# Shaping a minibinder against a GxxExxY protein

The site on this GxxExxY protein from Candidatus Magasanikbacteria posed a mixed chemical problem. A binder had to satisfy the backbone hydrogen bonds of an exposed strand edge while accommodating a neighboring helix with both aromatic and polar side chains. None of these binders was made or assayed, and all structures and binding effects are predictions.

Target sequence: MVNNNYTLRRNDLLYPELSYKINGVLFGVHNAIGGNNLERYVQKAVAIGLKKVRLKFEEQYYVPIKYNDKIVGKYFLDFLIEDKVVLELKRGRFIPKNIYSQVGQYLDSLGFKLAIIGCFAQDCVVIKRIVNHNLFS

Starting binder, 89 residues: MAKLTEAELEEALRKGLKAAVETSGDGKSAAEMSLDELTQAVANYLGKNYPDEDEDEDTIVFSKKKMKKLKKKLKKNPKYKKLVKEFPK

Co-folded model of the target and the binder:
């Protein structure tokens, strides 16, 4: 039994086997090419790793940004995996709080439950989960 | 990695091994997996269930230093060989 600080983790563990596979790909890429490569090289290596573990994915998934029903911008998600999980790749160890909010808004507008951000730092990869709580009310 | 009871390490190894075998894609049994693959599987489970201070319920950190330390613990764990025998390929 996990302690009470982690009781909600079982209820909040979305797609645990899929998340494990994705985490494995991210660590494997970092272990092979490190954290000092350009983000586009990391993205290509991650795509190769996702194919190797036989996950379906789309790259550069389009997200319109709207105001009063007009498109005022656009965003492209790095990956949509198994039509379920958004994966974003970043360099560096830290993610600004506004990025958490932006990704959360994209999940809500698109109807997805989970995003994973993989941050490739020099000595580690930091893997962060962002959960769309609006789909669990 | 925080200090773990033997039960916590065994559970992490068992659940990490199950997930790792399912992701191999080449029909590998647990006995055919490298120590590095097994270490990653255990680290993934531990990061979610027993996070270090730079981790939380939503954040897992894989570093070479942490993984090297965990790999050492797995090499010395007598239950490692038993658990490998219990998993189907």
């Amino acid at each position: 039994m996990v302690n009470n600080n982690y009781t909600l983790r079982r209820n909040d563990l979305l797609y645990p086997e899929l998340s494990y596979k994705i985490n494995g790909v991210l660590f494997g890429v970092h272990n092979a090419i490190g954290g000092n490569n350009l983000e586009r090289y990391v993205q290509k290596a991650v795509a190769i790793g996702l194919k190797k573990v036989r996950l379906k994915f789309e790259e550069q998934y389009y997200v319109p940004i709207k105001y009063n029903d007009k498109i005022v911008g656009k965003y492209f998600l790095d990956f949509l995996i198994e039509d379920k999980v958004v994966l974003e790749l970043k360099r560096g160890r830290f993610i600004p709080k506004n990025i958490y909010s932006q990704v959360g808004q994209y999940l809500d507008s698109l109807g997805f439950k989970l995003a994973i951000i993989g941050c490739f730092a020099q000595d580690c990869v930091v893997i962060k989960r962002i959960v769309n709580h609006n789909l669990f009310s | 990695m925080a200090k773990l009871t033997e039960a916590e390490l065994e559970e992490a190894l068992r659940k990490g091994l199950k997930a790792a075998v399912e992701t191999s894609g080449d029909g590998k049994s647990a006995a055919e997996m490298s120590l590095d693959e097994l270490t990653q599987a255990v680290a993934n489970y531990l990061g979610k269930n027993y996070p270090d201070e730079d981790e939380d319920e939503d954040t897992i950190v894989f570093s070479k230093k942490k993984m090297k330390k965990l790999k050492k613990k797995l090499k010395k764990n007598p239950k490692y060989k038993k658990l490998v025998k219990e998993f189907p390929k």

At the start, binder D58, I60 and F62 paired through their backbones with target R129, I127 and V125, while binder A20 and M67 rested against target Y20 and F27, respectively. Each design was built on and compared with the parent sequence, which was replaced only when predicted binding improved.

## 1. A19M, D54L and T59S

Binder D54 formed a salt bridge with target R93, binder T59 hydrogen-bonded to target K128, and A19 had no consistent partner. Together, the substitutions were predicted to diminish binding, and the binder could not be placed reliably. Losing the charge pair may have contributed, but that change was not isolated.

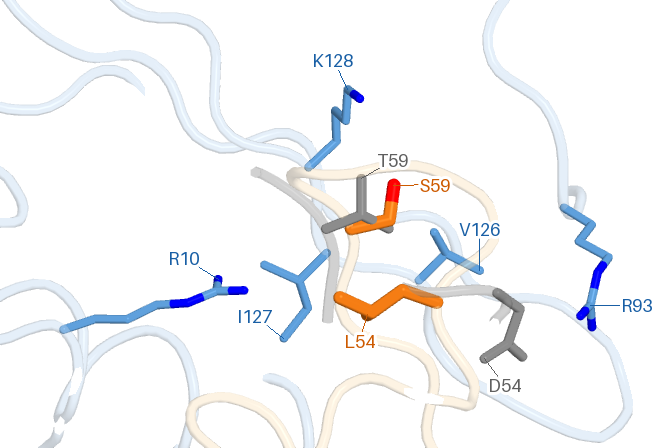
T59S and D54L near target R93 and K128, with old side chains gray, new ones orange and target residues blue. The close-ups each come from a single predicted structure, whose polar contacts are dashed; a bond that most other predictions lack is treated as absent in the text.

## 2. G16V, D54S and F62I

The ring of binder F62 lay against target F27, V125 and I127. Binder D54 paired with target R93, while G16 made no lasting contact. Predicted binding was reduced. No dependable arrangement emerged, leaving the cause uncertain, although this design and the first both removed the acid at position 54.

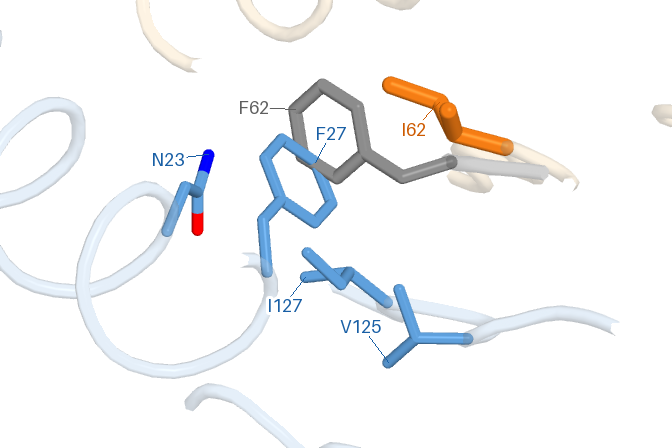
F62I beside target F27, V125 and I127.

## 3. I60L and V61I

In the binder's strand, I60 shared a backbone hydrogen bond with target I127, and V61 touched target C124 and V126. The pair was predicted to be tolerated, and the parent sequence stood. Both new residues kept those contacts, probably because similar aliphatic side chains left the strand pairing undisturbed.

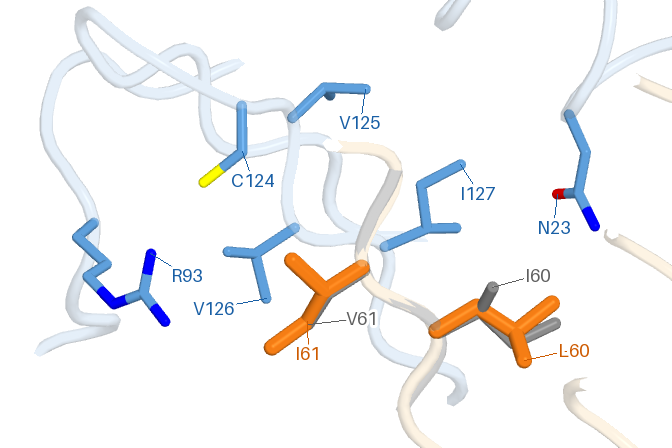
V61I and I60L along target C124, V125, V126 and I127.

## 4. Q40N and K48E

On the binder's second helix, Q40 grazed target N23 and G24, and K48 had no regular partner. Predicted binding was essentially unchanged, so neither substitution was kept. The binder shifted, with N40 hydrogen-bonding to target N31 and E48 to target N23. Lost nonpolar contacts from binder A20 and M67 may have offset these gains.

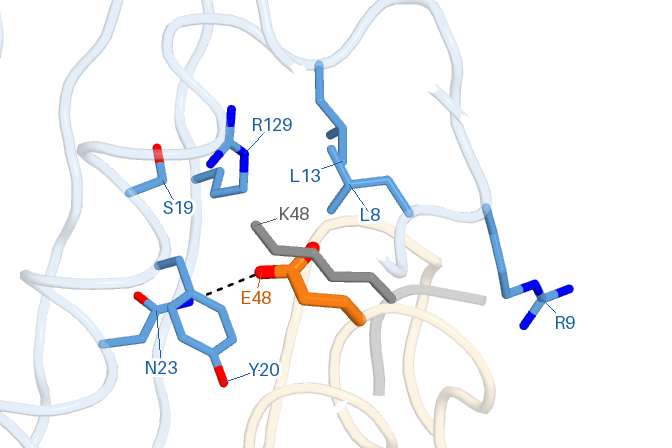
K48E near target R9, Y20 and N23.

## 5. P51L

Binder P51 sat in a loop, without a persistent target contact. Leucine there was expected to hurt binding in this parent sequence. The complex could not be modelled with confidence, so no contacts were available to explain why.

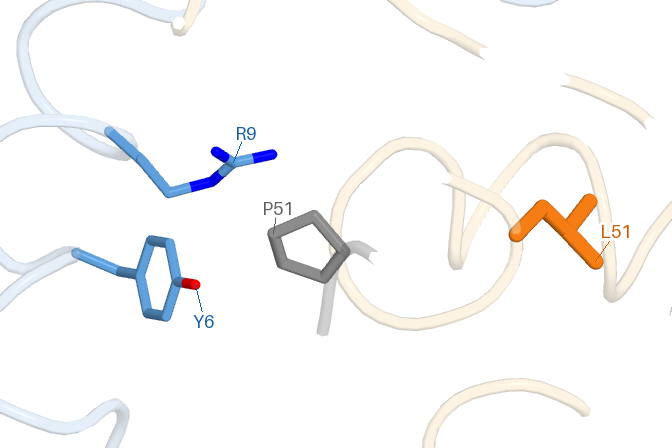
P51L, overlaid on the earlier design's pose, near target Y6 and R9.

## 6. K3N, Q40I and K48Q

Binder Q40 only brushed target N23 and G24, and neither lysine engaged the target steadily. This design was predicted to boost binding greatly and became the parent sequence.

The binder repositioned, setting I40 against target F27 and N31. Binder Q48 lay against target L13 and Y20 and hydrogen-bonded to the backbone of target P16 and Y20. Binder A41 and N44 also gained hydrogen bonds to target Y20, while binder N3 stayed unengaged. Isoleucine plausibly suited the aromatic surface, and glutamine offered both reach and a neutral amide, but their contributions were not separated.

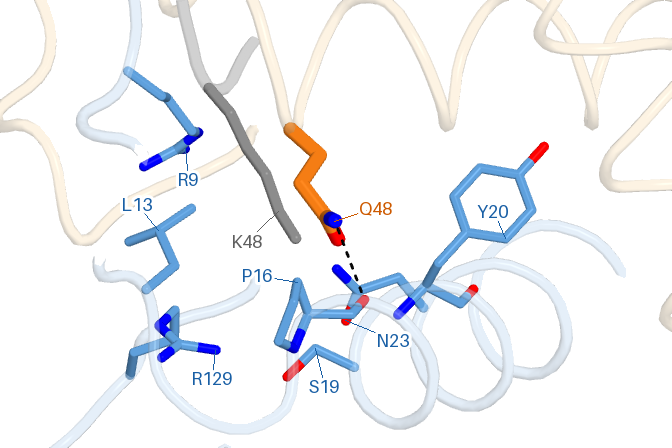
K48Q among target L13, P16 and Y20.

## 7. E53K

This substitution reversed the charge of binder E53, a loop residue lacking a steady partner. Predicted binding stayed about level, and the change was not retained. Lysine found no partner either, suggesting that charge mattered little here.

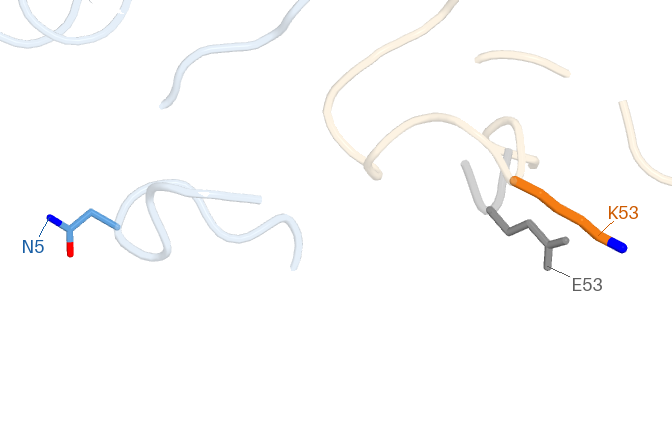
E53K near target N5.

## 8. L4I, G47P and P51S

Binder L4 and P51 lay in loops and G47 in the second helix, none in regular contact with the target. The combination was predicted to be severely damaging. P47 skimmed target L8, and the binder moved, separating its I40 from target N31 and costing its N44 contacts with target Y20 and N23. Proline, which lacks a backbone hydrogen-bond donor, may have distorted the helix, though it was not tried alone.

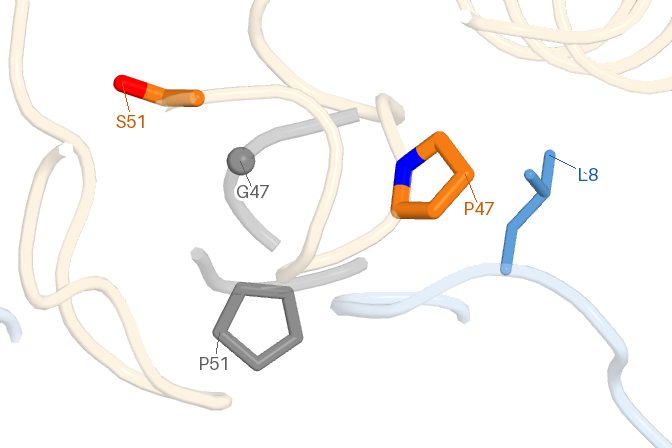
G47P and P51S near target L8, with the old binder overlaid on the new pose.

## 9. P51L and E53P

Neither P51 nor E53, in the loop after the binder's second helix, held a stable target contact. Replacing both was predicted to be advantageous, and the pair was carried forward.

Binder L51 formed a backbone hydrogen bond with target T7 and leaned against target T7 and R9. Binder Y50 engaged target Y6 and R9, while P53 stayed free. Since P51L alone had reduced predicted binding in design 5, its value apparently depended on context, perhaps the repositioning in design 6 or a loop stiffened by P53.

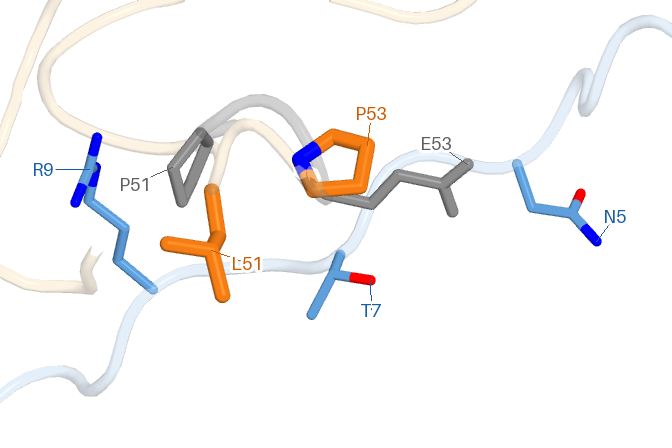
P51L and E53P alongside target N5, T7 and R9.

## 10. T23S

T23, on the binder's first helix, rested against target K21. Serine was predicted to be tolerated but was not adopted. It preserved that contact, so threonine's extra methyl group seemed dispensable.

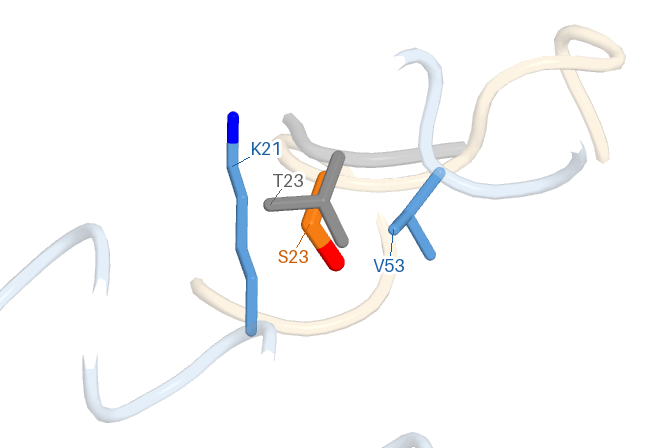
T23S near target K21 and V53.

## 11. F62M

Binder F62 touched target F27 and V125 and paired with the latter's backbone. Predicted binding hardly moved, and phenylalanine stayed. Methionine lost the side-chain contact with target V125 but kept the backbone bond and still reached target F27, suggesting that a flexible hydrophobic group could stand in for the ring.

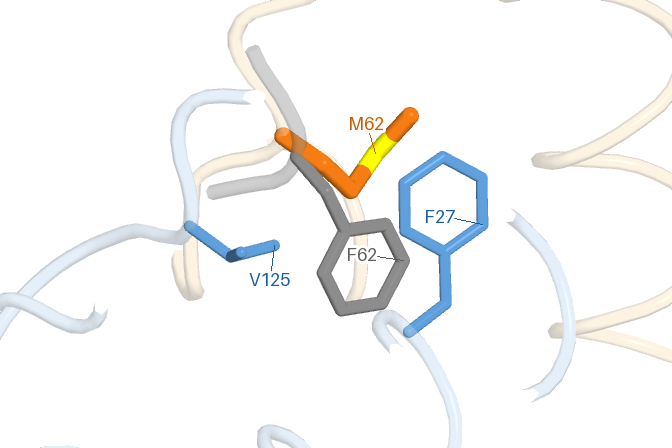
F62M beside target F27 and V125.

## 12. E8I, A12S and K73L

Binder E8 and A12, in the first helix, and K73, in the third, had no sustained target contacts. Predicted binding improved, and all three substitutions entered the parent sequence. Only I8 reached the target, lightly touching its Y6. Binder L46 also met that tyrosine, and binder N3 and P53 engaged target N4. The benefit may have come indirectly, through a better fit around the target's N-terminal loop.

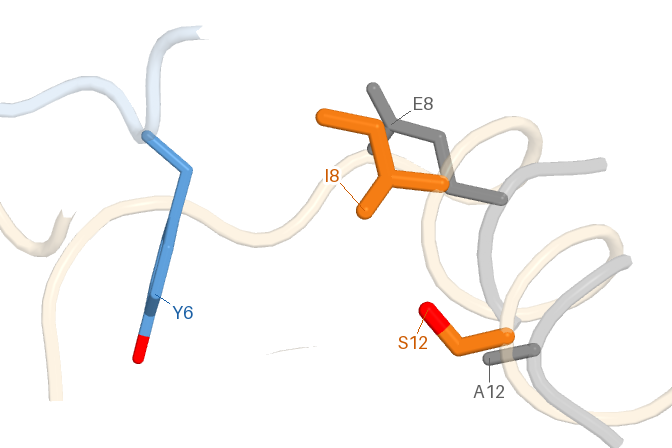
E8I and A12S near target Y6.

## 13. P88S

P88, in the binder's fourth helix, lay away from the target. Serine was expected to help binding and was kept. It made no target contact either. Target Y20 gained a contact with binder T23 and lost a hydrogen bond to binder G16, an exchange that did not clearly explain the improvement.

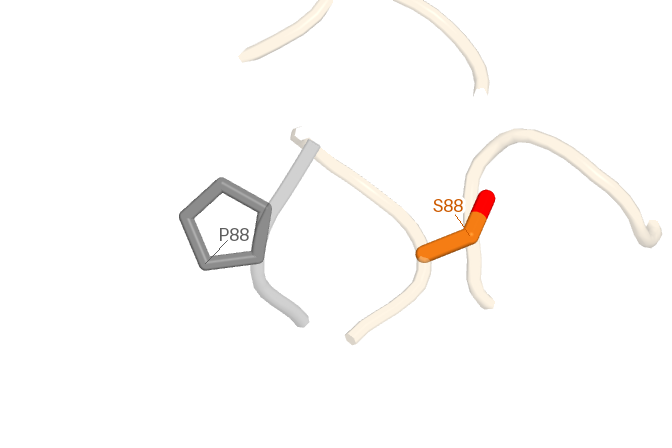
P88S, with the old binder overlaid on the new pose and no target residue near enough to draw.

## 14. D26L and N44E

Binder N44 nestled among target Y20, N23 and F27 and hydrogen-bonded to the Y20 backbone, whereas binder D26 grazed target K52. Predicted binding was sharply reduced. L26 remained marginal, but E44 kept only the contact with target F27, and binder A41 lost its bond to target Y20. Glutamate cannot donate a hydrogen bond to a backbone carbonyl as asparagine can, which offers a likely reason, although an effect of D26L was not excluded.

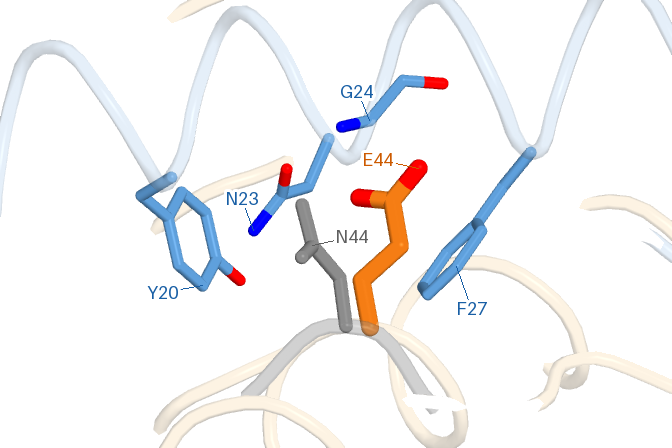
N44E among target Y20, N23, G24 and F27.

## 15. N49S, P53E and V61L

Binder N49 paired with the backbone of target R9, P53 lay against target N3, N4 and N5, and V61 covered target C124 and V126. The set was predicted to diminish binding. S49 kept its backbone bond, but E53 merely brushed target N5, and L61 lost target V126. Either loss could have mattered, since proline restrains a loop and valine suits a strand better than leucine does.

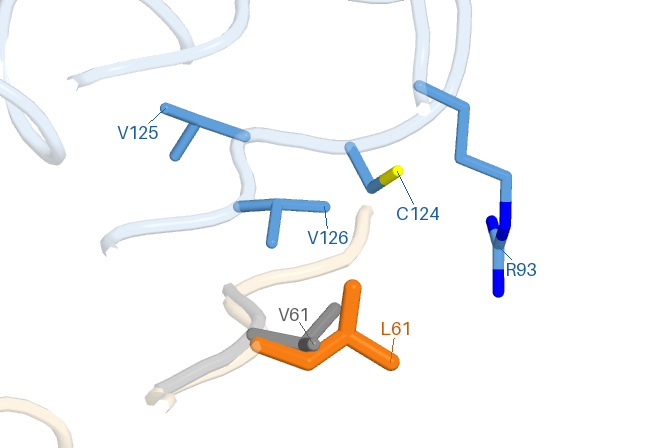
V61L near target C124, V125 and V126.

## 16. Q48F and F62L

Binder Q48 touched target L13 and Y20 and bonded to the backbone of target P16 and Y20, while binder F62 met target F27 and V125. Predicted binding was little changed, leaving the parent sequence in place. F48 gave up the hydrogen bonds but spread across target L13, P16, S19 and Y20, so broader packing may have compensated. L62 retained target F27 and the backbone pairing.

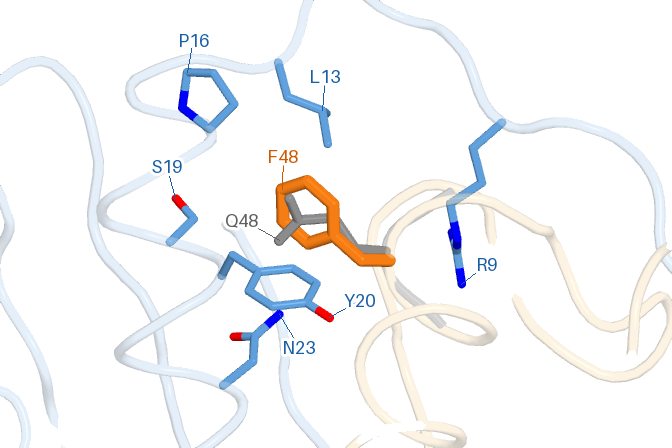
Q48F among target L13, P16, S19 and Y20.

## 17. N3I, G25W and E37W

Binder N3 hydrogen-bonded to target N5 and paired with the backbone of target N4 and Y6. The backbone of binder G25 bonded to target R54, and binder E37 just reached target K52. These substitutions were expected to hurt binding. The backbone bonds survived, but I3 lost the hydrogen bond to target N5. W25 met target K52, W37 skimmed target G28, and binder T23 parted from target Y20 and K21. The missing amide or the added bulk could have been responsible.

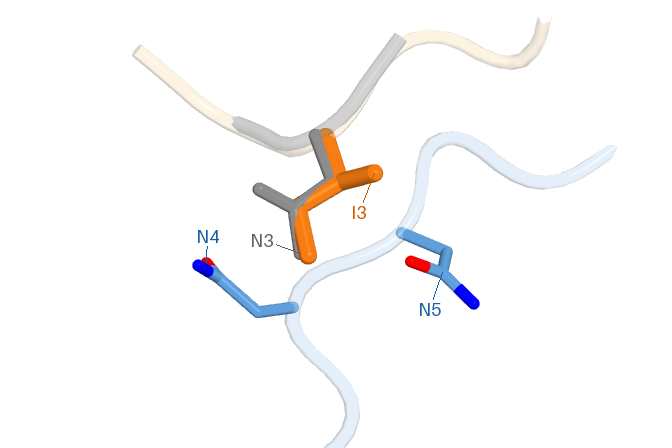
N3I beside target N4 and N5.

## 18. F62L

Binder F62, which contacted target F27 and V125, now became leucine with no accompanying change. This was predicted to be tolerated, and the parent sequence remained. Like methionine, leucine kept target F27 and the backbone bond to target V125, so an aromatic ring appeared unnecessary. The result also implied that Q48F had been roughly neutral in design 16.

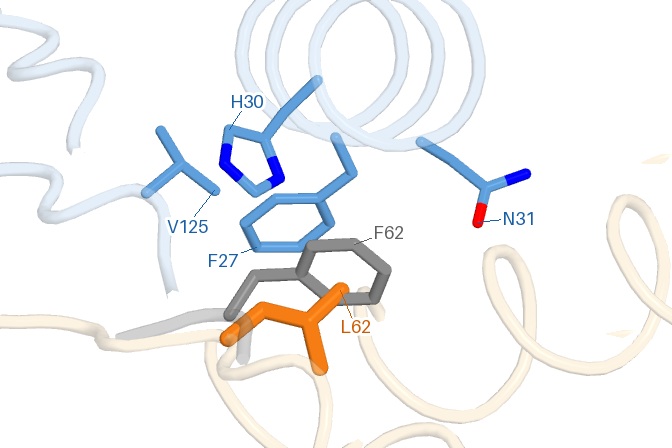
F62L near target F27, H30, N31 and V125.

## What the target favored

Design 13 was the best overall, with a confidently modelled interface and predicted binding far above that of the start. It carried K3N, E8I, A12S, Q40I, K48Q, P51L, E53P, K73L and P88S.

Final sequence: MANLTEAILEESLRKGLKAAVETSGDGKSAAEMSLDELTIAVANYLGQNYLDPDEDEDTIVFSKKKMKKLKKLLKKNPKYKKLVKEFSK

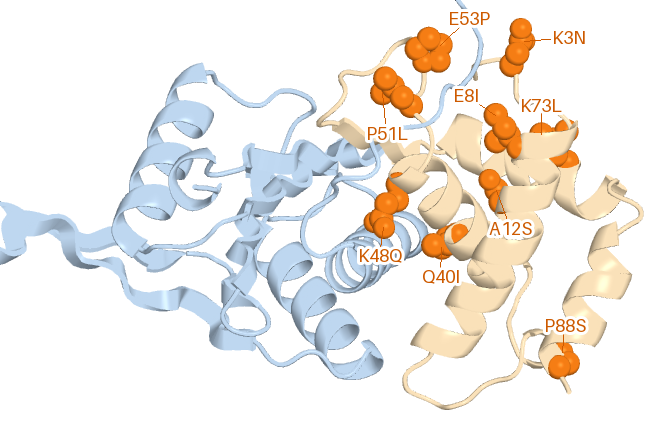
The final complex, with the target pale blue, the binder pale orange and side chains that differ from the start as orange spheres.

The predictions favored a binder that engaged three surfaces. Against the target helix bearing Y20, N23 and F27, they favored an aliphatic side chain at binder position 40 and a neutral hydrogen-bond donor at 44. Position 48 accepted either glutamine, which bonded to the target backbone, or phenylalanine, which covered more surface.

Along the target strand, binder positions 58, 60 and 62 supplied backbone pairing, with binder D56 and D58 complementing target K128. The side chains that fitted were hydrophobic: isoleucine or leucine at 60, β-branched valine or isoleucine at 61, and phenylalanine, methionine or leucine at 62.

The target's N-terminal loop was held by backbone bonds from binder N3, N49 and L51 and by close contacts from binder Y50 and P53. Leucine at 51 was favored only alongside P53 and the revised second helix.

The predictions argued most strongly against designs with proline at binder position 47 or an acid at 44. They also disfavored designs that removed D54 from the starting binder, replaced the engaged P53, or added tryptophans at 25 and 37. Each of these changes came with other substitutions, so they remain suspected causes.